Researcher: The binder covers a patch of helices and neighbouring loops on the Stage 0 sporulation protein A homolog from Eubacteriales.

The target sequence, possibly one domain of the protein, is: MKNQIVIVEDDKEIREGVEIYLRSQGYTVFQAENGKEGLAIIEREKIDLAIVDIMMPGMDGITMTMRLREKYEFPVIMLSAKSEEVDKVMGLNIGADDYVTKPFTPMELMARVNSQLRRYNRFQEALNKKRRKGKILYDRRAGGQ

The starting minibinder, 75 residues long, is: SEEEKLKRKMEKAYVEGVKEKIEKEGYEFTPEIRKTAKIHFRMIWRLFGPNTPGFLEILYQAFLDLLPILLKALQ

How do they meet?

Modeller: The binder's second helix lies across target Ile14, Gly17, Val18, Ile20 and Tyr21 and the stretch from Pro103 to Pro106. It also reaches an acidic edge formed by target Asp11, Glu13 and Glu16. The third helix meets target Tyr21, Ser24 and Met107. All structures and binding outcomes here are predictions, with no experimental measurements behind them.

Researcher: What about Ile39Met + Ile44Phe + Ala62Leu? In the second helix, Ile39 touches target Glu16 and Ile20, and Ile44 touches target Pro106. Ala62, in the third, grazes target Tyr21.

Modeller: This variant is predicted to impair binding greatly, so the starting design remains the incumbent, our best so far. Met39 and Phe44 keep the same partners, Leu62 grazes target Met107, and binder Ile69 loses target Tyr21. The added bulk may shift the helices, though no single change can be blamed.

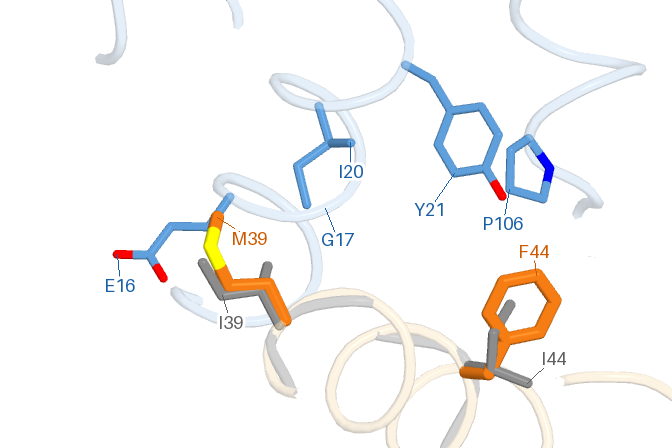
Ile39Met + Ile44Phe near target Glu16, Ile20 and Pro106, with old side chains gray, new ones orange and target residues blue. Each close-up shows one of several predicted models, with close polar atoms joined by dashes; only those that persist from model to model count as bonds in the text.

Researcher: And Asp65Glu? That third-helix aspartate rests against target Met107.

Modeller: It is predicted to improve binding and becomes the incumbent. Glu65 keeps that contact, and also lies against target Tyr21 and hydrogen-bonds to it. The extra methylene probably brings the carboxylate within reach of the tyrosine.

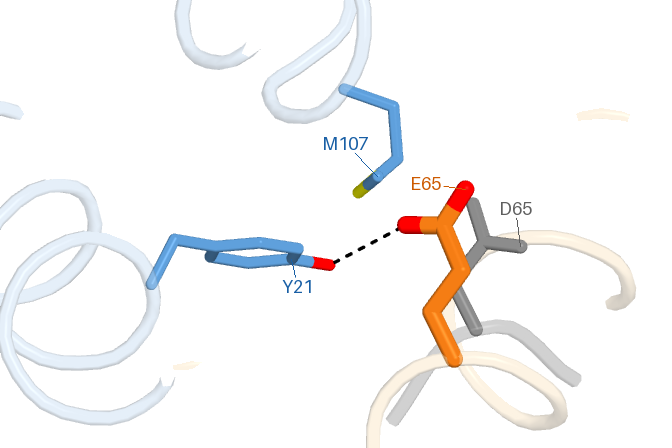
Asp65Glu beside target Tyr21 and Met107.

Researcher: How does Met43Glu + Ile44Phe + Ile69Asn fare? Met43, in the second helix, nestles among target Gly17, Val18, Tyr21 and Pro106. Ile44 shares that proline, and Ile69, in the third helix, touches target Tyr21 and Ser24.

Modeller: The combination is predicted to impair binding severely. No reliable bound arrangement emerges, so new contacts cannot be assigned. Burying a charge at position 43 would plausibly be costly, but the other changes may contribute.

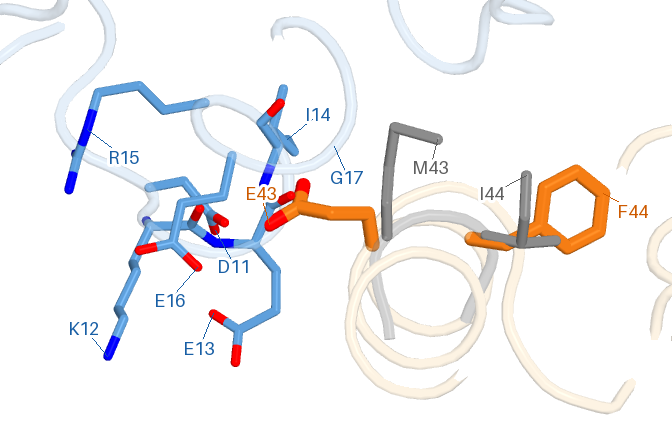
Met43Glu + Ile44Phe laid onto the earlier design's pose, near target Glu13, Ile14 and Gly17.

Researcher: Take Arg42Asn + Met43Ser + Arg46Phe. On either side of Met43, Arg42 touches target Glu13, while Arg46 touches target Asp11, Glu13 and Ile14, forming a salt bridge with the aspartate.

Modeller: These changes are predicted to impair binding greatly, and the binder's placement is again uncertain. Removing two positive charges facing acidic residues, along with a large nonpolar side chain, may leave too little to hold it.

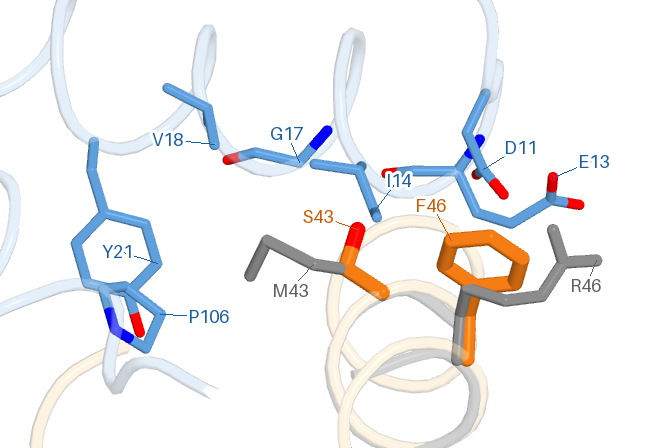
Met43Ser + Arg46Phe laid onto the earlier design's pose, near target Asp11, Ile14 and Tyr21.

Researcher: What of Leu47Ile + Phe48Met + Glu65Met? In the second helix, Leu47 meets target Ile14 and Phe104, and Phe48 covers target Pro103, Phe104 and Thr105. Glu65 has its hydrogen bond to target Tyr21.

Modeller: Binding is predicted to be strongly impaired. The new side chains keep their neighbours, and Ile47 adds target Thr105 and Pro106. However, the hydrogen bond disappears and binder Ile69 leaves target Tyr21. Wider contact apparently does not ensure a better fit.

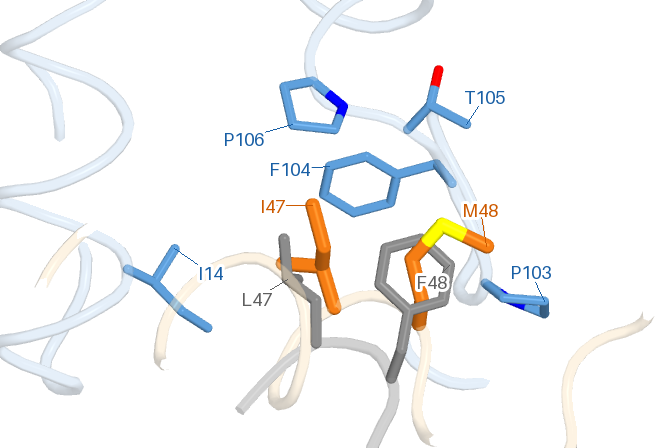
Leu47Ile + Phe48Met with target Ile14 and Pro103 through Pro106.

Researcher: Consider His40Ile + Phe48Met + Glu65Ser. His40, in the second helix, and Glu65 both touch and hydrogen-bond to target Tyr21, while Phe48 covers the target loop.

Modeller: This is predicted to impair binding. Ile40 only brushes the tyrosine, Ser65 keeps a hydrogen bond but loses the packing, and Met48 still covers the loop. Looser enclosure of target Tyr21 may be responsible, despite a new backbone hydrogen bond between binder Ala62 and that residue.

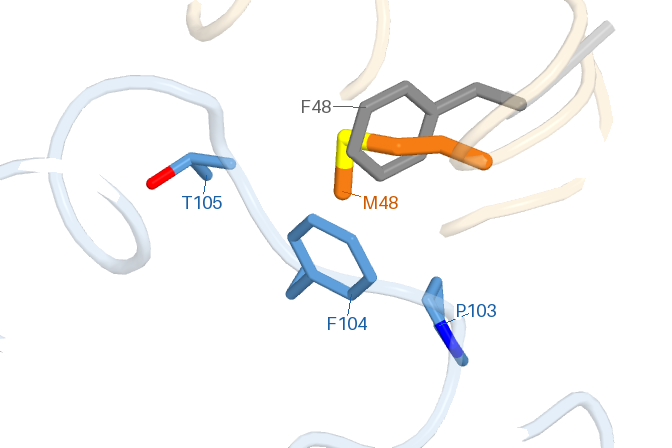
Phe48Met beside target Pro103, Phe104 and Thr105.

Researcher: What does Arg46Lys do alone, where the arginine pairs with target Asp11?

Modeller: Predicted binding is essentially unchanged, and the incumbent stays. Lysine keeps the salt bridge and target Ile14, though it loses target Glu13. Either long, positive side chain seems to serve.

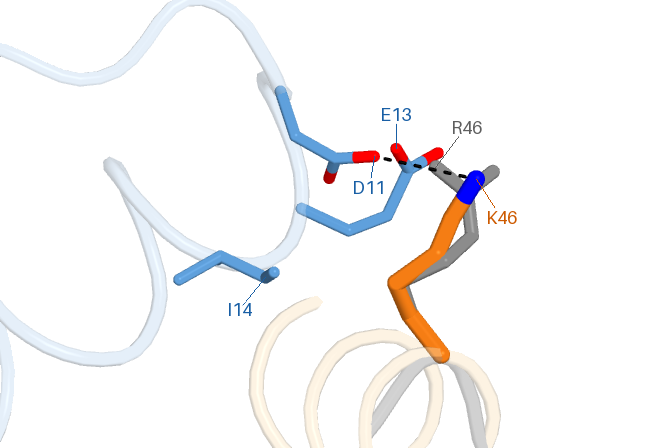
Arg46Lys with target Asp11, Glu13 and Ile14.

Researcher: And Leu64Lys, at a third-helix position with no lasting target contact?

Modeller: It is predicted to leave binding about the same and is not adopted. The lysine makes no lasting contact either, which probably explains the indifference.

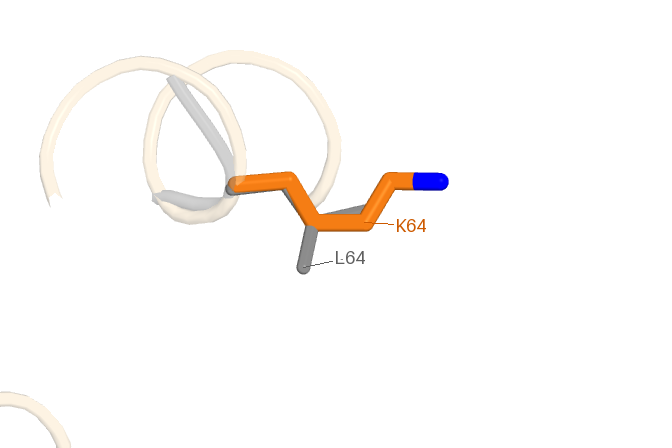
Leu64Lys, with no target residue close enough to draw.

Researcher: Glu65Phe puts a ring where the glutamate meets target Tyr21 and Met107. What follows?

Modeller: That change alone is predicted to impair binding greatly. Phenylalanine touches both residues but cannot supply the hydrogen bond, and binder Ile69 loses target Tyr21. Both the lost polar group and crowding by the ring may matter.

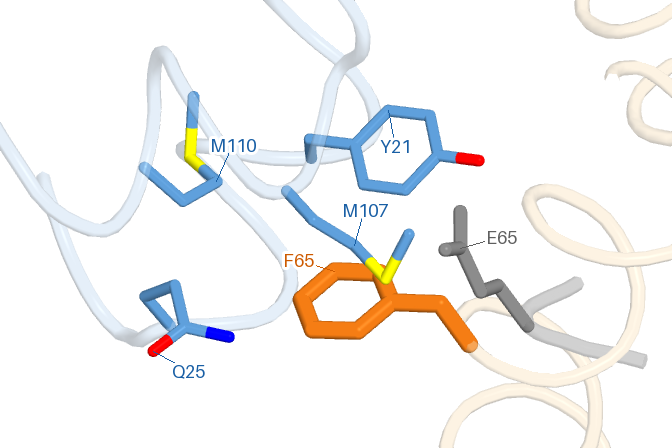
Glu65Phe among target Tyr21, Gln25, Met107 and Met110.

Researcher: How about His40Asn + Arg46Lys + Thr52Tyr? His40 bonds to target Tyr21, Arg46 pairs with target Asp11, and Thr52, in a binder loop, has no regular partner.

Modeller: Together they are predicted to improve binding, and all three join Glu65 in the incumbent. Asn40 and Lys46 preserve their predecessors' contacts, while Tyr52 reaches target Pro103, although Glu65 loses its hydrogen bond. Aromatic rings often sit well against proline, so Tyr52 is a plausible contributor, but its effect is not isolated.

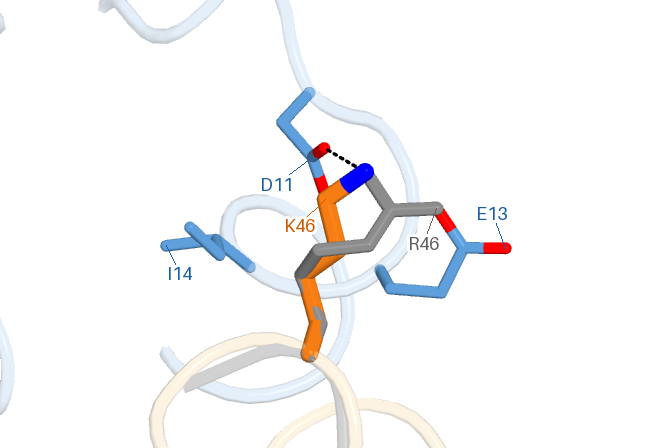
Arg46Lys beside target Asp11, Glu13 and Ile14.

Researcher: What happens with Lys19Arg + Lys21Ala + Leu64Lys? Neither the binder's two first-helix lysines nor Leu64 consistently touches the target.

Modeller: The variant is predicted to impair binding. The replacements make no consistent contact either. Elsewhere, binder Lys7 gains a salt bridge to target Glu13, among other additions, while binder Ile69 loses target Tyr21. These contacts do not clearly explain the result.

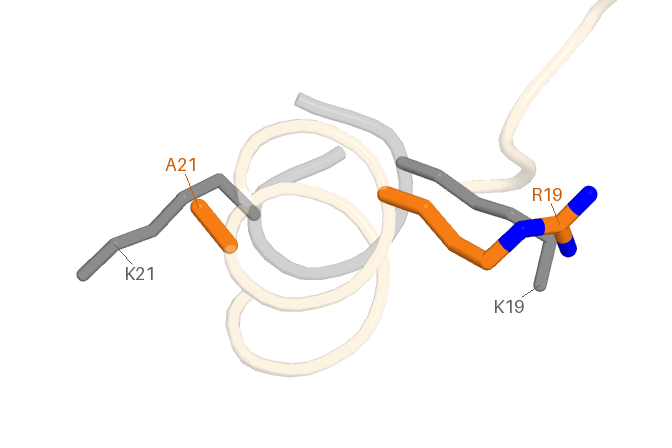
Lys19Arg + Lys21Ala, with no target residue near enough to show.

Researcher: Take Met43Phe + Leu47Ser + Ala62Ile. Met43 sits between the target helix and Pro106, Leu47 now touches target Ile14, Pro103 and Phe104, and Ala62 grazes target Tyr21.

Modeller: The prediction is severely impaired binding. Phe43 trades target Val18 and Tyr21 for Ile14 and Phe104, and Ser47 makes only faint contact. Ile62 meets target Pro106, which binder Ile44 loses. The nonpolar centre seems to be repacked poorly, with serine too small to replace leucine.

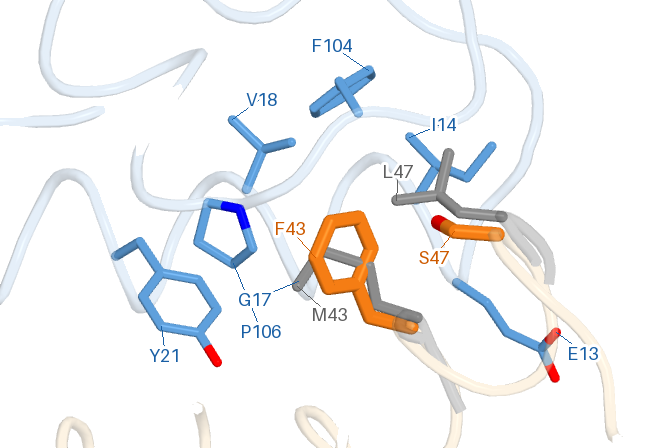
Met43Phe + Leu47Ser among target Ile14, Tyr21, Phe104 and Pro106.

Researcher: And Met43Leu + Lys46Asn + Ala62Trp? These replace the central methionine, the lysine paired with target Asp11 and the alanine beside target Tyr21.

Modeller: They are predicted to impair binding greatly. Leu43 exchanges target Val18 for Ile14, Asn46 hydrogen-bonds to target Asp11 and Glu13 without a salt bridge, and Trp62 meets target Thr105. Binder Thr36, Tyr52 and Ile69 all lose contacts, suggesting a displaced binder, perhaps wedged by the tryptophan.

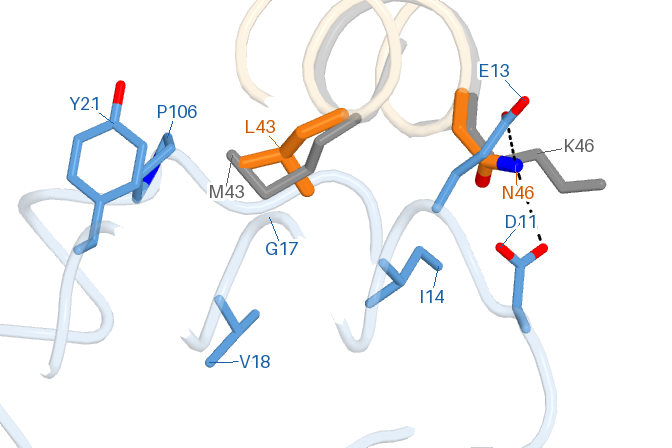
Met43Leu + Lys46Asn near target Asp11, Glu13, Val18 and Tyr21.

Researcher: What about Lys46Met alone? The lysine lies along target Glu13 and Ile14 and pairs with target Asp11.

Modeller: Methionine is predicted to impair binding. It touches the same residues but forms no salt bridge. Since arginine and lysine perform alike, the positive charge is probably what it lacks.

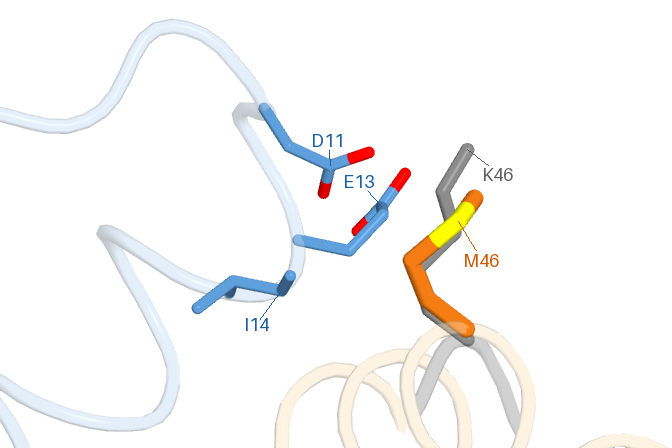
Lys46Met with target Asp11, Glu13 and Ile14.

Researcher: Consider Lys9Glu + Leu56Glu + Pro68Glu. Lys9 is in the binder's first helix, the others are in its third, and none has a lasting target contact.

Modeller: This set is predicted to improve binding and is carried into the incumbent. The new glutamates have no regular target partners either. Binder Glu65 again packs against and hydrogen-bonds to target Tyr21, while Asn40 keeps only its hydrogen bond there. Replacing proline may steady the third helix, or the added negative charge may matter, but these effects cannot be separated.

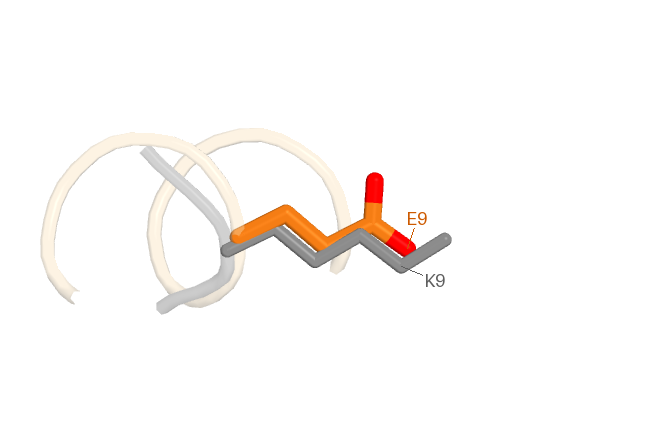
Lys9Glu, with no target residue within drawing distance.

Researcher: How does Ile39Met + Glu65Asp + Ile69Leu compare? Ile39 touches target Glu16 and Ile20, Glu65 meets target Tyr21 and Met107, and Ile69 meets target Tyr21 and Ser24.

Modeller: Binding is predicted to be impaired. Met39 trades target Ile20 for Glu13, Asp65 loses target Tyr21, and Leu69 keeps the same partners. This fits the idea that aspartate is too short at position 65, although the other changes may share the cost.

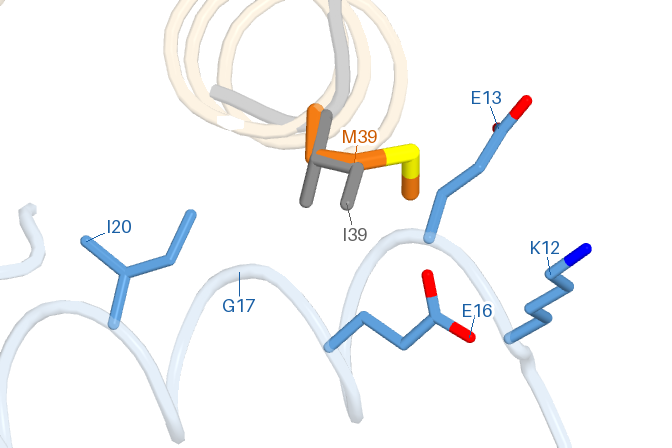
Ile39Met near target Glu13, Glu16 and Ile20.

Researcher: And Arg42Gln, where the arginine leans on target Glu13?

Modeller: No appreciable change in binding is predicted, so Arg42 stays. Glutamine keeps the contact, suggesting that this position does not need a charge.

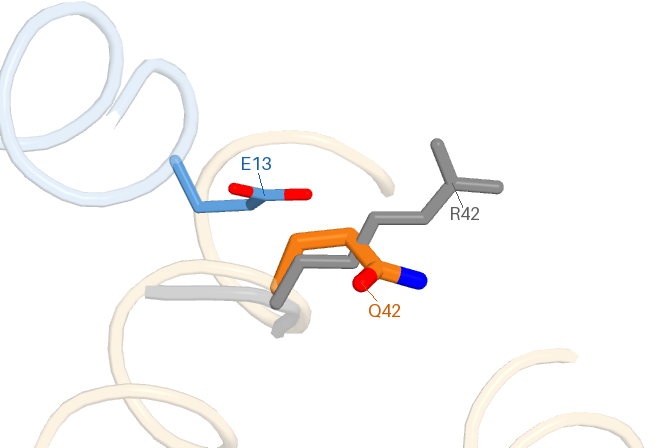
Arg42Gln beside target Glu13.

Researcher: What does Lys46Arg do in this incumbent, at the salt bridge to target Asp11?

Modeller: Predicted binding holds level, and Lys46 is retained. Arginine makes the same contacts, and binder Leu47 adds target Pro103. The two positive residues again appear interchangeable.

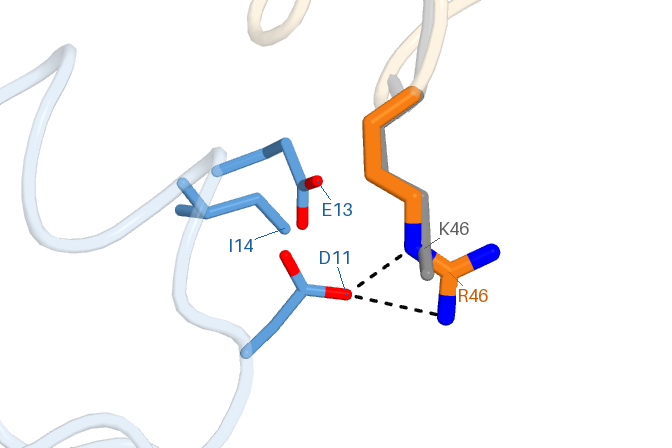
Lys46Arg with target Asp11, Glu13 and Ile14.

Researcher: Which design is best overall?

Modeller: The one carrying Lys9Glu + His40Asn + Arg46Lys + Thr52Tyr + Leu56Glu + Asp65Glu + Pro68Glu. These changes are predicted to improve binding greatly over the start, and the interface is modelled with confidence.

Its sequence is: SEEEKLKREMEKAYVEGVKEKIEKEGYEFTPEIRKTAKINFRMIWKLFGPNYPGFEEILYQAFLELLEILLKALQ

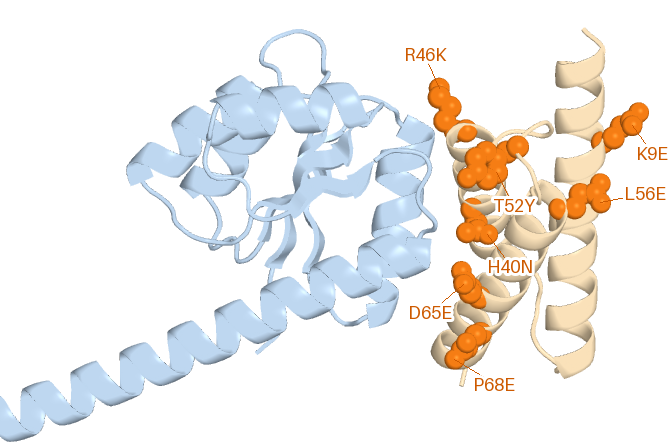
The whole final complex, with the target pale blue, the binder pale orange and side chains that differ from the start as orange spheres.

Researcher: What does this target want from a binder?

Modeller: The predictions favor a nonpolar face on the second helix. Met43 sits at its centre against target Gly17, Val18, Tyr21 and Pro106, flanked by binder Ile39, Ile44, Leu47 and Phe48. These positions change only in combinations, so their individual requirements remain uncertain.

Single changes give firmer guidance. They favor lysine or arginine at binder position 46, opposite target Asp11, and glutamate over aspartate or phenylalanine at 65, beside target Tyr21 and Met107. Position 42 tolerates neutral glutamine. The favored designs also have a hydrogen-bonding histidine or asparagine at 40 and isoleucine at 69, both meeting target Tyr21. The best adds tyrosine at 52 against target Pro103, and glutamates outside the interface.

The predictions argue against removing the charge at 46 and, more tentatively, against polar residues at 43 or 47 and bulky replacements for Ala62. Every variant that parts binder Ile69 from target Tyr21 is predicted to bind less well, so the packing around that tyrosine looks worth preserving even when contacts could be gained elsewhere.